# A nanobody against a four-helix bundle

The surface this nanobody covers brings together three stretches of its target, a four-helix bundle protein: a charged segment near the N-terminus, a serine-rich loop beside a phenylalanine, and the end of the C-terminal helix. All structures here are predicted, and the binding outcomes are computed from them, not measured.

Target sequence: MSRHEDLKVYQRAVDLVVEVYRFSGSLPGEEKFGLINQVRRAATSIPLNIAEGSSSSSSKVFNRYLETALGSGYEVKTILTICERLNYGDRELILKLMPELDEIIAMLKGLIKSLK

Starting nanobody: QLQLVESGGGLVQAGGSMRLSCAASRNIDGMPMGWHRQAPGKQRELVAKILFRLSDYADSVKGRFTISRDNTKNTVYLQMNSLKVEDTAVYYCAAFDSETLQLYWGQGTQVTVSS

Predicted structure:
Amino acid sequence: MSRHEDLKVYQRAVDLVVEVYRFSGSLPGEEKFGLINQVRRAATSIPLNIAEGSSSSSSKVFNRYLETALGSGYEVKTILTICERLNYGDRELILKLMPELDEIIAMLKGLIKSLK
Amino acid sequence: QLQLVESGGGLVQAGGSMRLSCAASRNIDGMPMGWHRQAPGKQRELVAKILFRLSDYADSVKGRFTISRDNTKNTVYLQMNSLKVEDTAVYYCAAFDSETLQLYWGQGTQVTVSS
């Protein structure tokens, strides 16, 4: 049985989503359907794709889901970078978020390589 | 750190069977695990790998070898059937810690297949 909950990258991605919701809550209200919605959707995609991929029937299919999760990780990073340059949101939260996101991205890359 | 100890190797006649074990010093849940082998004068090559219930094999061993894991015992197995002389090698257990990106190896166990 596949147990995505046993993957450290899944556990950390779920925690990242919680922190992205906290950070995006500090963005200007006019971004509700812009950057707030976009960053929340991209962040939640990370653990959802890991979970769905872990139940796949093959390593090749699992890797496709992991690559989608990785792309969503880069999307979150891009949105956080935009927020930083706009001086949007809580600076202390973004300083904690960026390194954690980079580690999750690295873990996804390592896992993808291990399954090739 | 993670320590891996292989066992179960030895001498076996061609056509025979053998089961290798790899005991891990701590929890291996969610860790990609694998078996590699190195024959004399050759490079180390992947034999089989497993994550959860997803297993993959080198073409040379498909249908003859089976990788499995028992997470309650922190142990990975390699069941080798229909052994050939060309399967003679030192077999190494490997584990990938996807959080630290560290690749761990055991010291190896010799498998010798005689005709």

Numbering runs sequentially along each chain, without an antibody scheme. Each variant is built on and compared with the incumbent, the best design so far, and its edits carry forward only if it takes that place. Edits are always to the binder.

## Along the C-terminal helix and its neighbors

Problem: Binder G30 grazes target D6 and L7, while binder D56 hydrogen-bonds to target S59. With G30S and D56A, is the binder predicted to become less sticky?

Solution: Yes, far less sticky, with no reliable modelled pose. Losing glycine's flexibility or the hydrogen bond could be responsible.

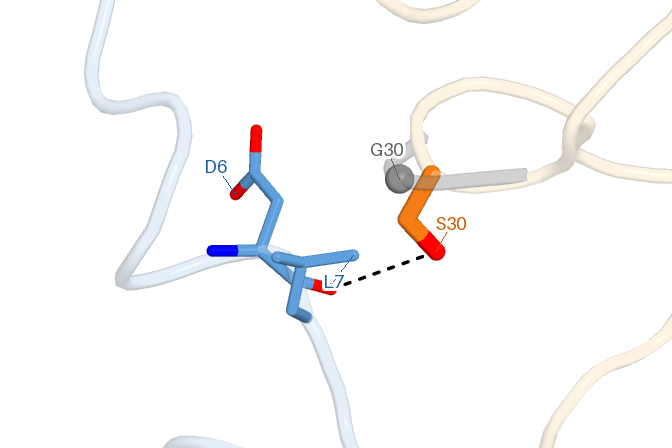
G30S near target D6 and L7, with the old side chain gray, the new one orange and target residues blue. Dashes in these pictures mark polar contacts in a single prediction; only those that persist from model to model count as bonds in the text.

Problem: Binder F96 rests against target G110 and S114. What is the expected effect of F96S?

Solution: It is expected to diminish binding greatly. The pose becomes uncertain, probably because serine cannot cover these small helix residues as a broad ring does.

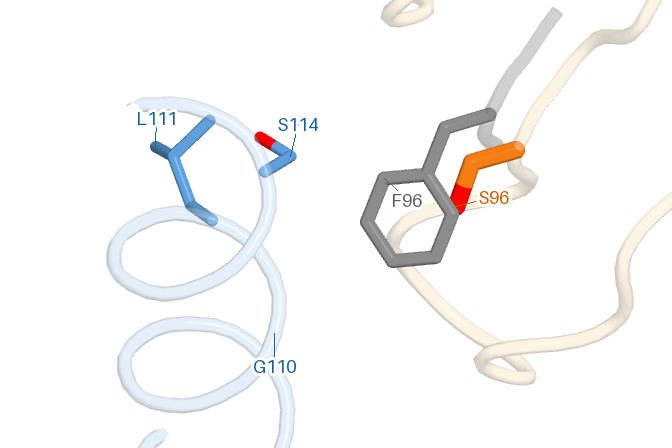
F96S beside target G110, L111 and S114.

Problem: Binder P32 sits against target S114. Is P32L favorable for binding?

Solution: No, it is predicted to be very unfavorable. No convincing complex emerges; proline's compact, rigid ring may shape CDR1 to fit here.

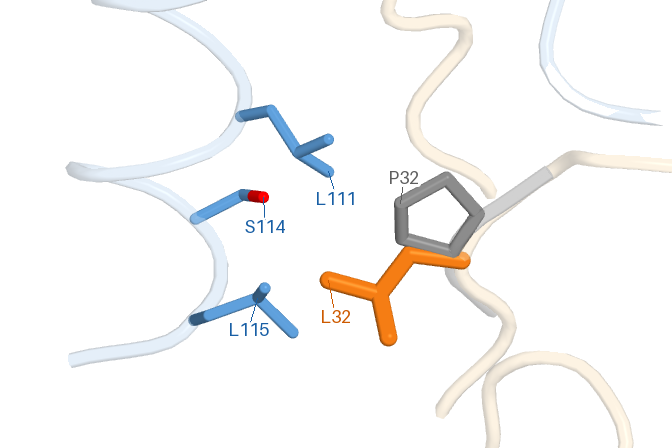
P32L beside target L111, S114 and L115.

## CDR2, the serine-rich loop and target F62

Problem: Binder L54 meets target S57, S58 and F62, and binder F96 covers target G110 and S114. Do L54I and F96L reduce predicted stickiness?

Solution: Yes, the modelled binder is less sticky, and its placement is uncertain. Both edits keep hydrophobic character, suggesting that shape matters at one or both sites.

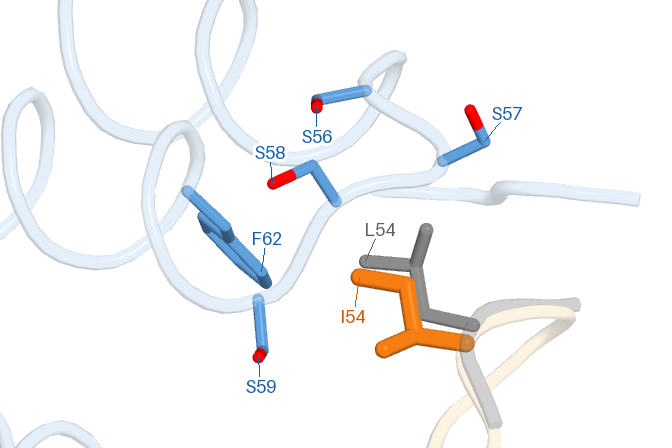
L54I beside target S57, S58 and F62.

Problem: Binder D29 touches the like-charged target D6, while binder L54 lies against target S57, S58 and F62. What should we expect from D29R with L54S?

Solution: Essentially no effect on predicted binding, so the incumbent stays. R29 forms a salt bridge with target D6, and binder S54 hydrogen-bonds to the backbone of target S56. Among other shifts, binder D56 loses its bond to target S59. Gains and losses may cancel.

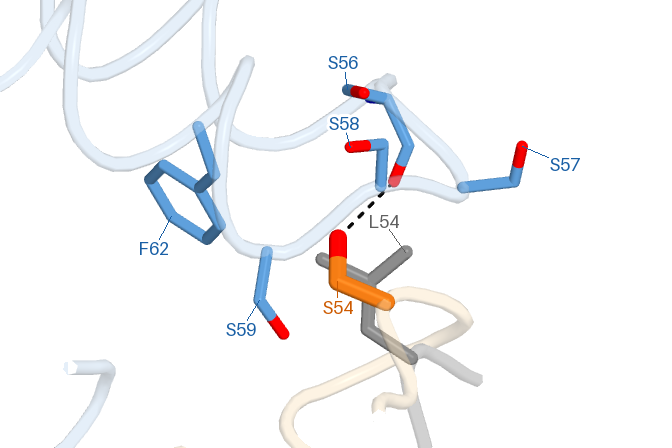
L54S beside target S56, S57, S58 and F62.

Problem: Binder L51 nestles against target F62 and L115, and binder S98 skims target M107. Are L51W and S98L favorable together?

Solution: No, the prediction is strongly unfavorable, without a dependable pose. Tryptophan may be too bulky here, though the pairing leaves the cause open.

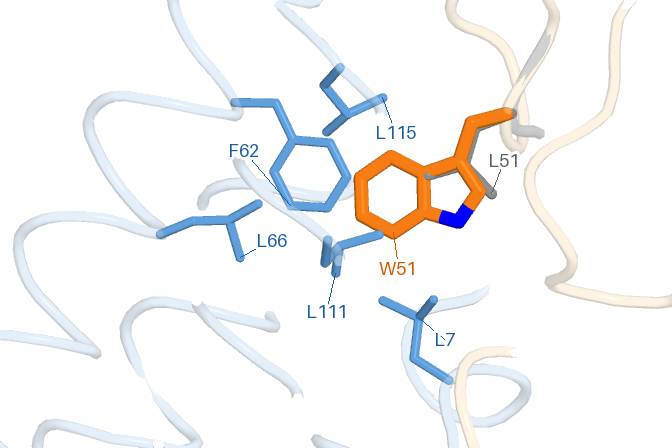
L51W, overlaid on the incumbent's pose, among target F62, L111 and L115.

## Around the rim

Problem: Binder D29 lies against target D6, acid beside acid. With D29R alone, is the binder predicted to become less sticky?

Solution: No, it is modelled as stickier and becomes the incumbent. R29 touches D6 without a salt bridge this time, so relief of charge repulsion is the likely benefit. This also suggests that L54S offsets that benefit when the two are paired.

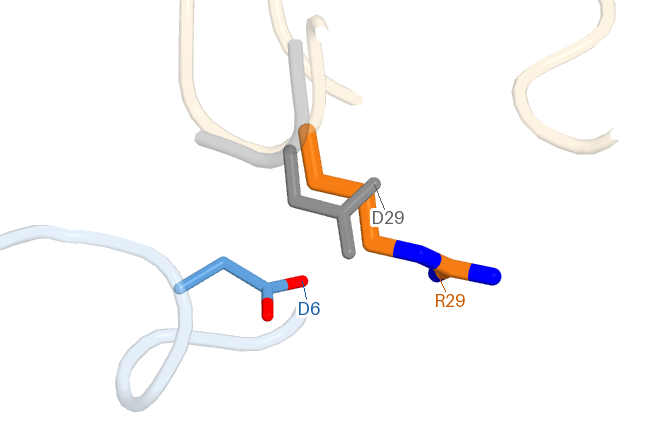
D29R beside target D6.

Problem: Binder L103, in CDR3, has no consistent target contact. What is the expected effect of L103Y?

Solution: No appreciable effect is expected, and the edit is dropped. Tyrosine only brushes target S114, probably too lightly to matter.

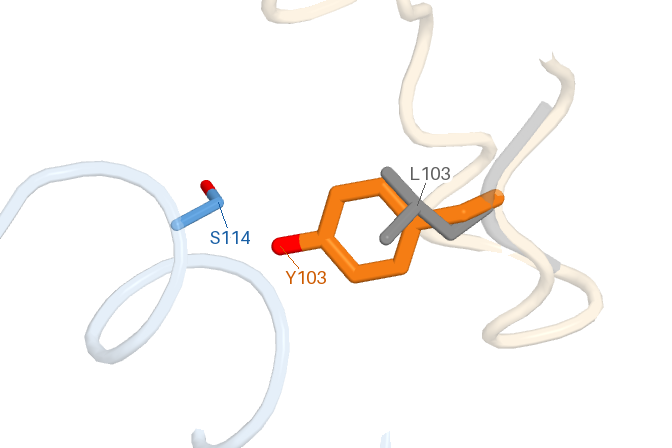
L103Y near target S114.

## The CDR2 and CDR3 contacts

Problem: Binder L54 leans on target S57, S58 and F62. Is L54D a favorable change?

Solution: No, it is computed to be highly unfavorable. The binder finds no clear pose, plausibly because burying a charge beside phenylalanine costs more than placing leucine or neutral serine there.

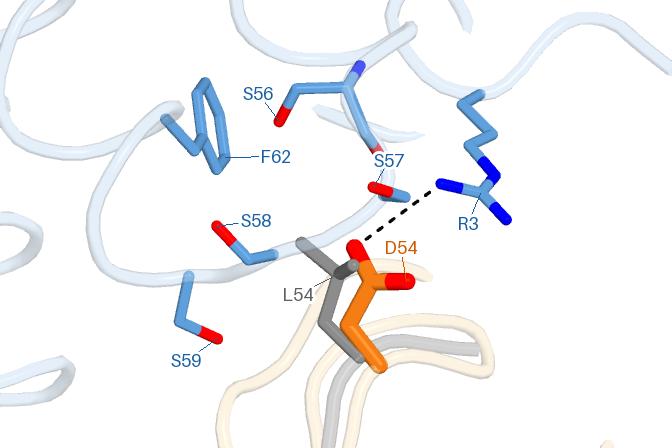
L54D beside target S57, S58 and F62.

Problem: Binder F52 contacts target R3, D6 and L7, while binder S98 just reaches target M107. Do F52L and S98L lower predicted stickiness?

Solution: No, the variant is modelled as about equally sticky, and the incumbent stays. L52 touches target S2, R3 and L7, and L98 meets target L111. Losses may balance this: binder K49 gives up its backbone bond to target L115, and binder E99 leaves target M107.

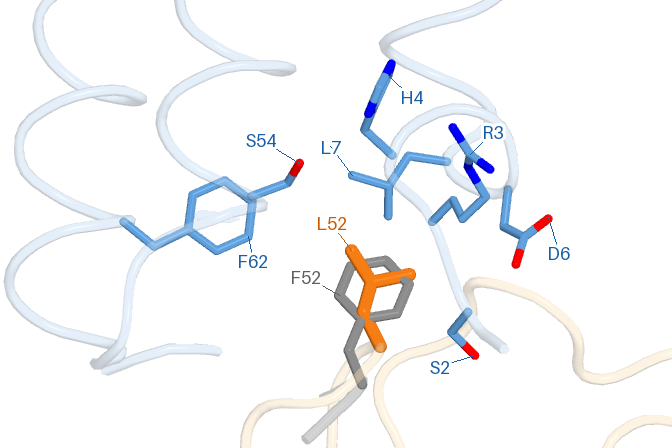
F52L beside target S2, R3, D6 and L7.

Problem: Binder D56 hydrogen-bonds to target S59, and binder S98 grazes target M107. What is the expected effect of D56H with S98N?

Solution: They are expected to enhance binding, and both join the incumbent. H56 makes no lasting contact, but N98 rests on target M107 and hydrogen-bonds to its backbone. Binder K49 shifts a backbone bond from target L115 to S114. The amide may suit this spot, although neither edit is tested alone.

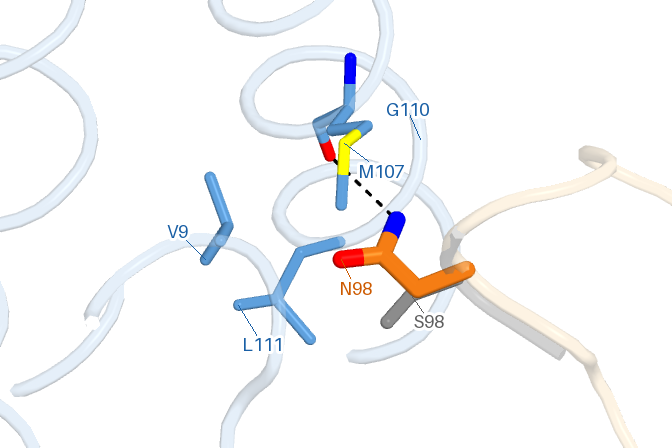
S98N beside target V9, M107, G110 and L111.

## CDR1 and the loops around it

Problem: Binder R29 touches target D6, and binder G30 skims target D6 and L7. Is R29D with G30L favorable?

Solution: No, it is predicted to be very unfavorable, with no trustworthy pose. Aspartate presumably restores the repulsion, and leucine may crowd the loop.

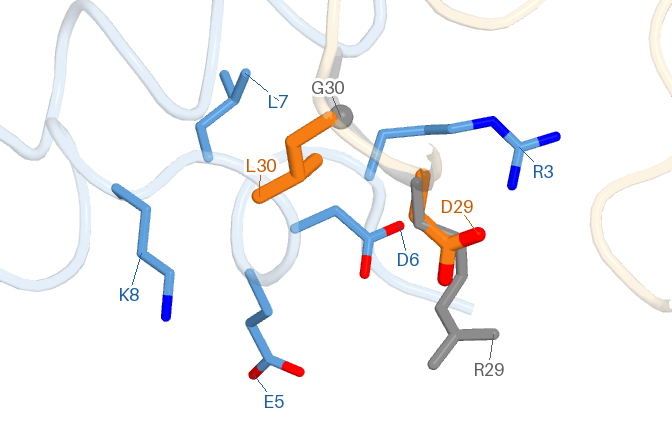
R29D and G30L, overlaid on the incumbent's pose, near target D6 and L7.

Problem: Binder P32 meets target S114, and binder N98 bonds to the backbone of target M107. With P32R and N98W, does predicted stickiness fall?

Solution: Yes, the modelled binder is far less sticky. Its position is unresolved; either large side chain might overfill the space along the helix.

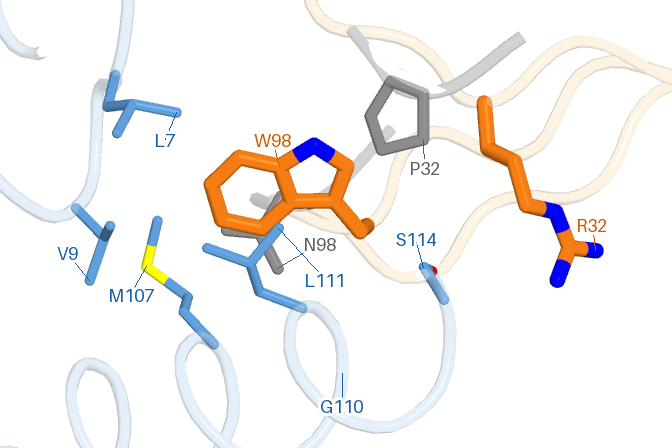
P32R and N98W near target M107, L111 and S114.

Problem: Binder P32 contacts target S114, while binder L54 covers target S57, S58 and F62. What should we expect from P32S with L54V?

Solution: Binding is expected to diminish sharply, and no firm pose appears. Serine may loosen CDR1, valine may fall short of F62, or both.

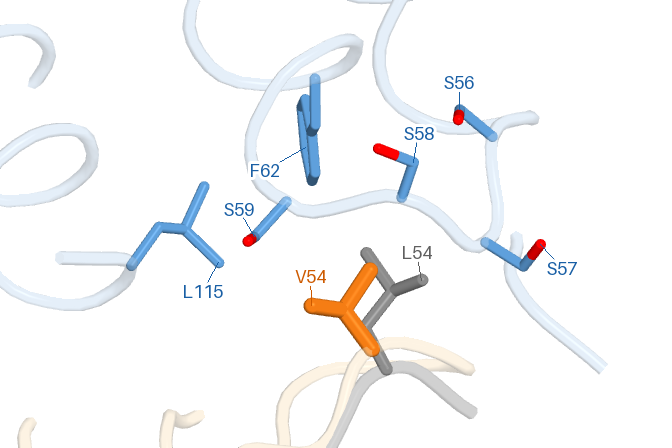
L54V beside target S57, S58 and F62.

Problem: Binder R29 lies against target D6, and binder F96 against target G110 and S114. Are R29K and F96L favorable?

Solution: No, they are computed to be strongly unfavorable, leaving the pose in doubt. Lysine keeps the positive charge, so the lost ring is the likelier cause, consistent with the other F96 edits.

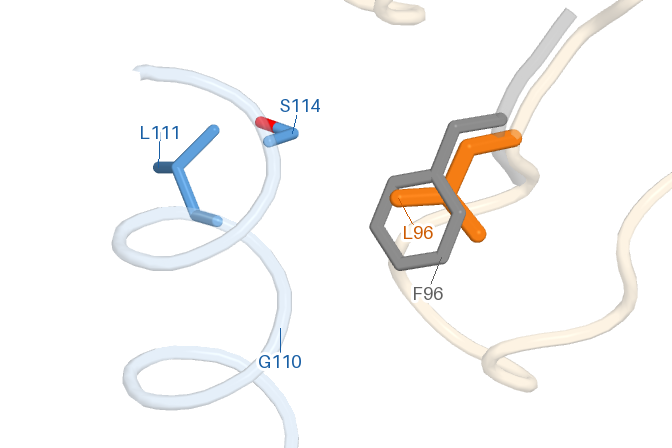
F96L beside target G110, L111 and S114.

Problem: Binder G30 brushes target D6 and L7, and binder N98 hydrogen-bonds to target M107. Are G30I and N98L predicted to make the binder less sticky?

Solution: Yes, far less sticky, with no credible modelled complex. Branched isoleucine may strain CDR1, and leucine cannot supply asparagine's side-chain hydrogen bond.

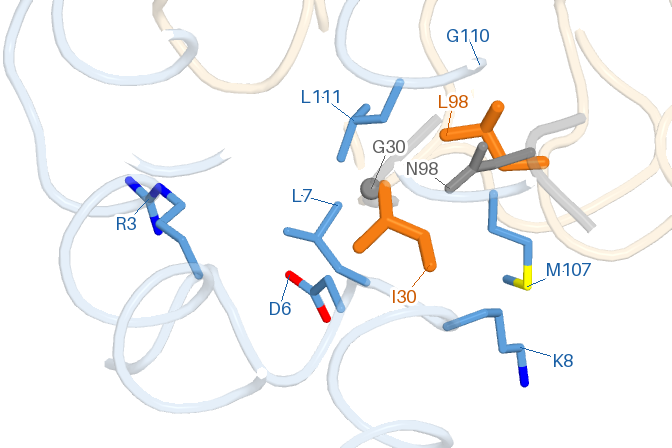
G30I and N98L, overlaid on the incumbent's pose, near target D6, L7 and M107.

## CDR2 between the N-terminus and target S59

Problem: Binder F52 touches target R3, D6 and L7, while binder H56 has no stable partner. What is the expected effect of F52L with H56D?

Solution: They are expected to enhance binding, and both are kept. L52 retains target R3 and L7, D56 regains the bond to target S59, and binder L51 picks up target F62 and L111. The restored bond and resettled packing may both contribute.

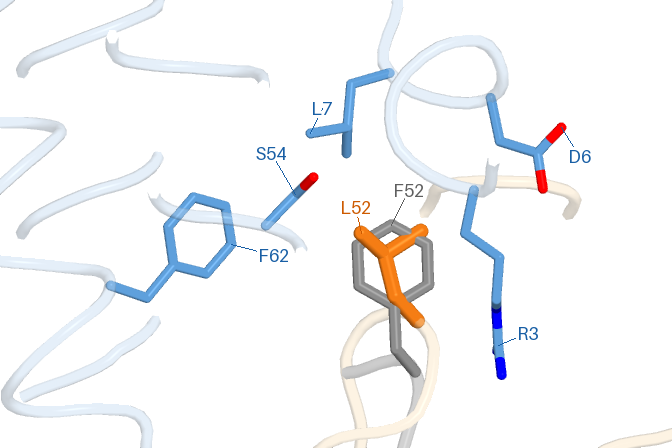
F52L beside target R3, D6, L7 and F62.

## What this target wants

That last variant is the best overall. It differs from the start by D29R, F52L and S98N, and is predicted to bind far better.

Final nanobody: QLQLVESGGGLVQAGGSMRLSCAASRNIRGMPMGWHRQAPGKQRELVAKILLRLSDYADSVKGRFTISRDNTKNTVYLQMNSLKVEDTAVYYCAAFDNETLQLYWGQGTQVTVSS

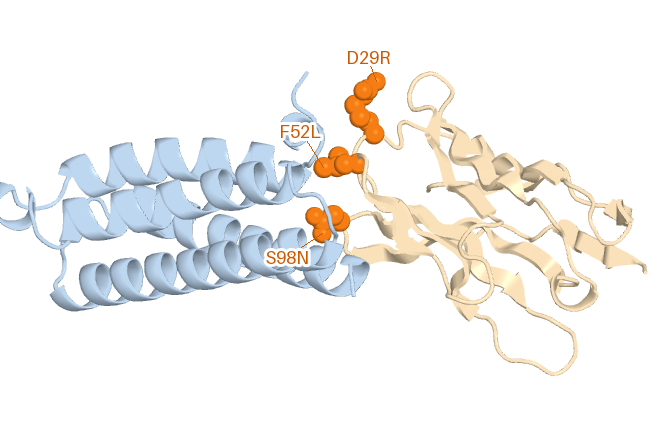
The final complex, with the target pale blue, the binder pale orange and side chains that differ from the start as orange spheres.

The predictions favor closely fitted nonpolar side chains: binder F96 over target G110, P32 against target S114, L51 among target F62, L111 and L115, and L54 against the serine-rich loop and target F62. Single edits support F96, P32 and L54 most directly. Binder position 52 accepts leucine or phenylalanine.

Around these, the favored design has arginine at 29 facing target D6, asparagine at 98 bonding to the backbone of target M107, and aspartate at 56 bonding to target S59, though that bond appears dispensable. Binder K49 holds the target's C-terminal backbone, and binder E99 forms a salt bridge with target R12; neither is tested by an edit.

The predictions argue against an acid at binder position 29 or 54, removing the ring at 96, or replacing P32. They also suggest keeping G30 and avoiding tryptophan at 51 and 98, although that evidence comes only from paired edits.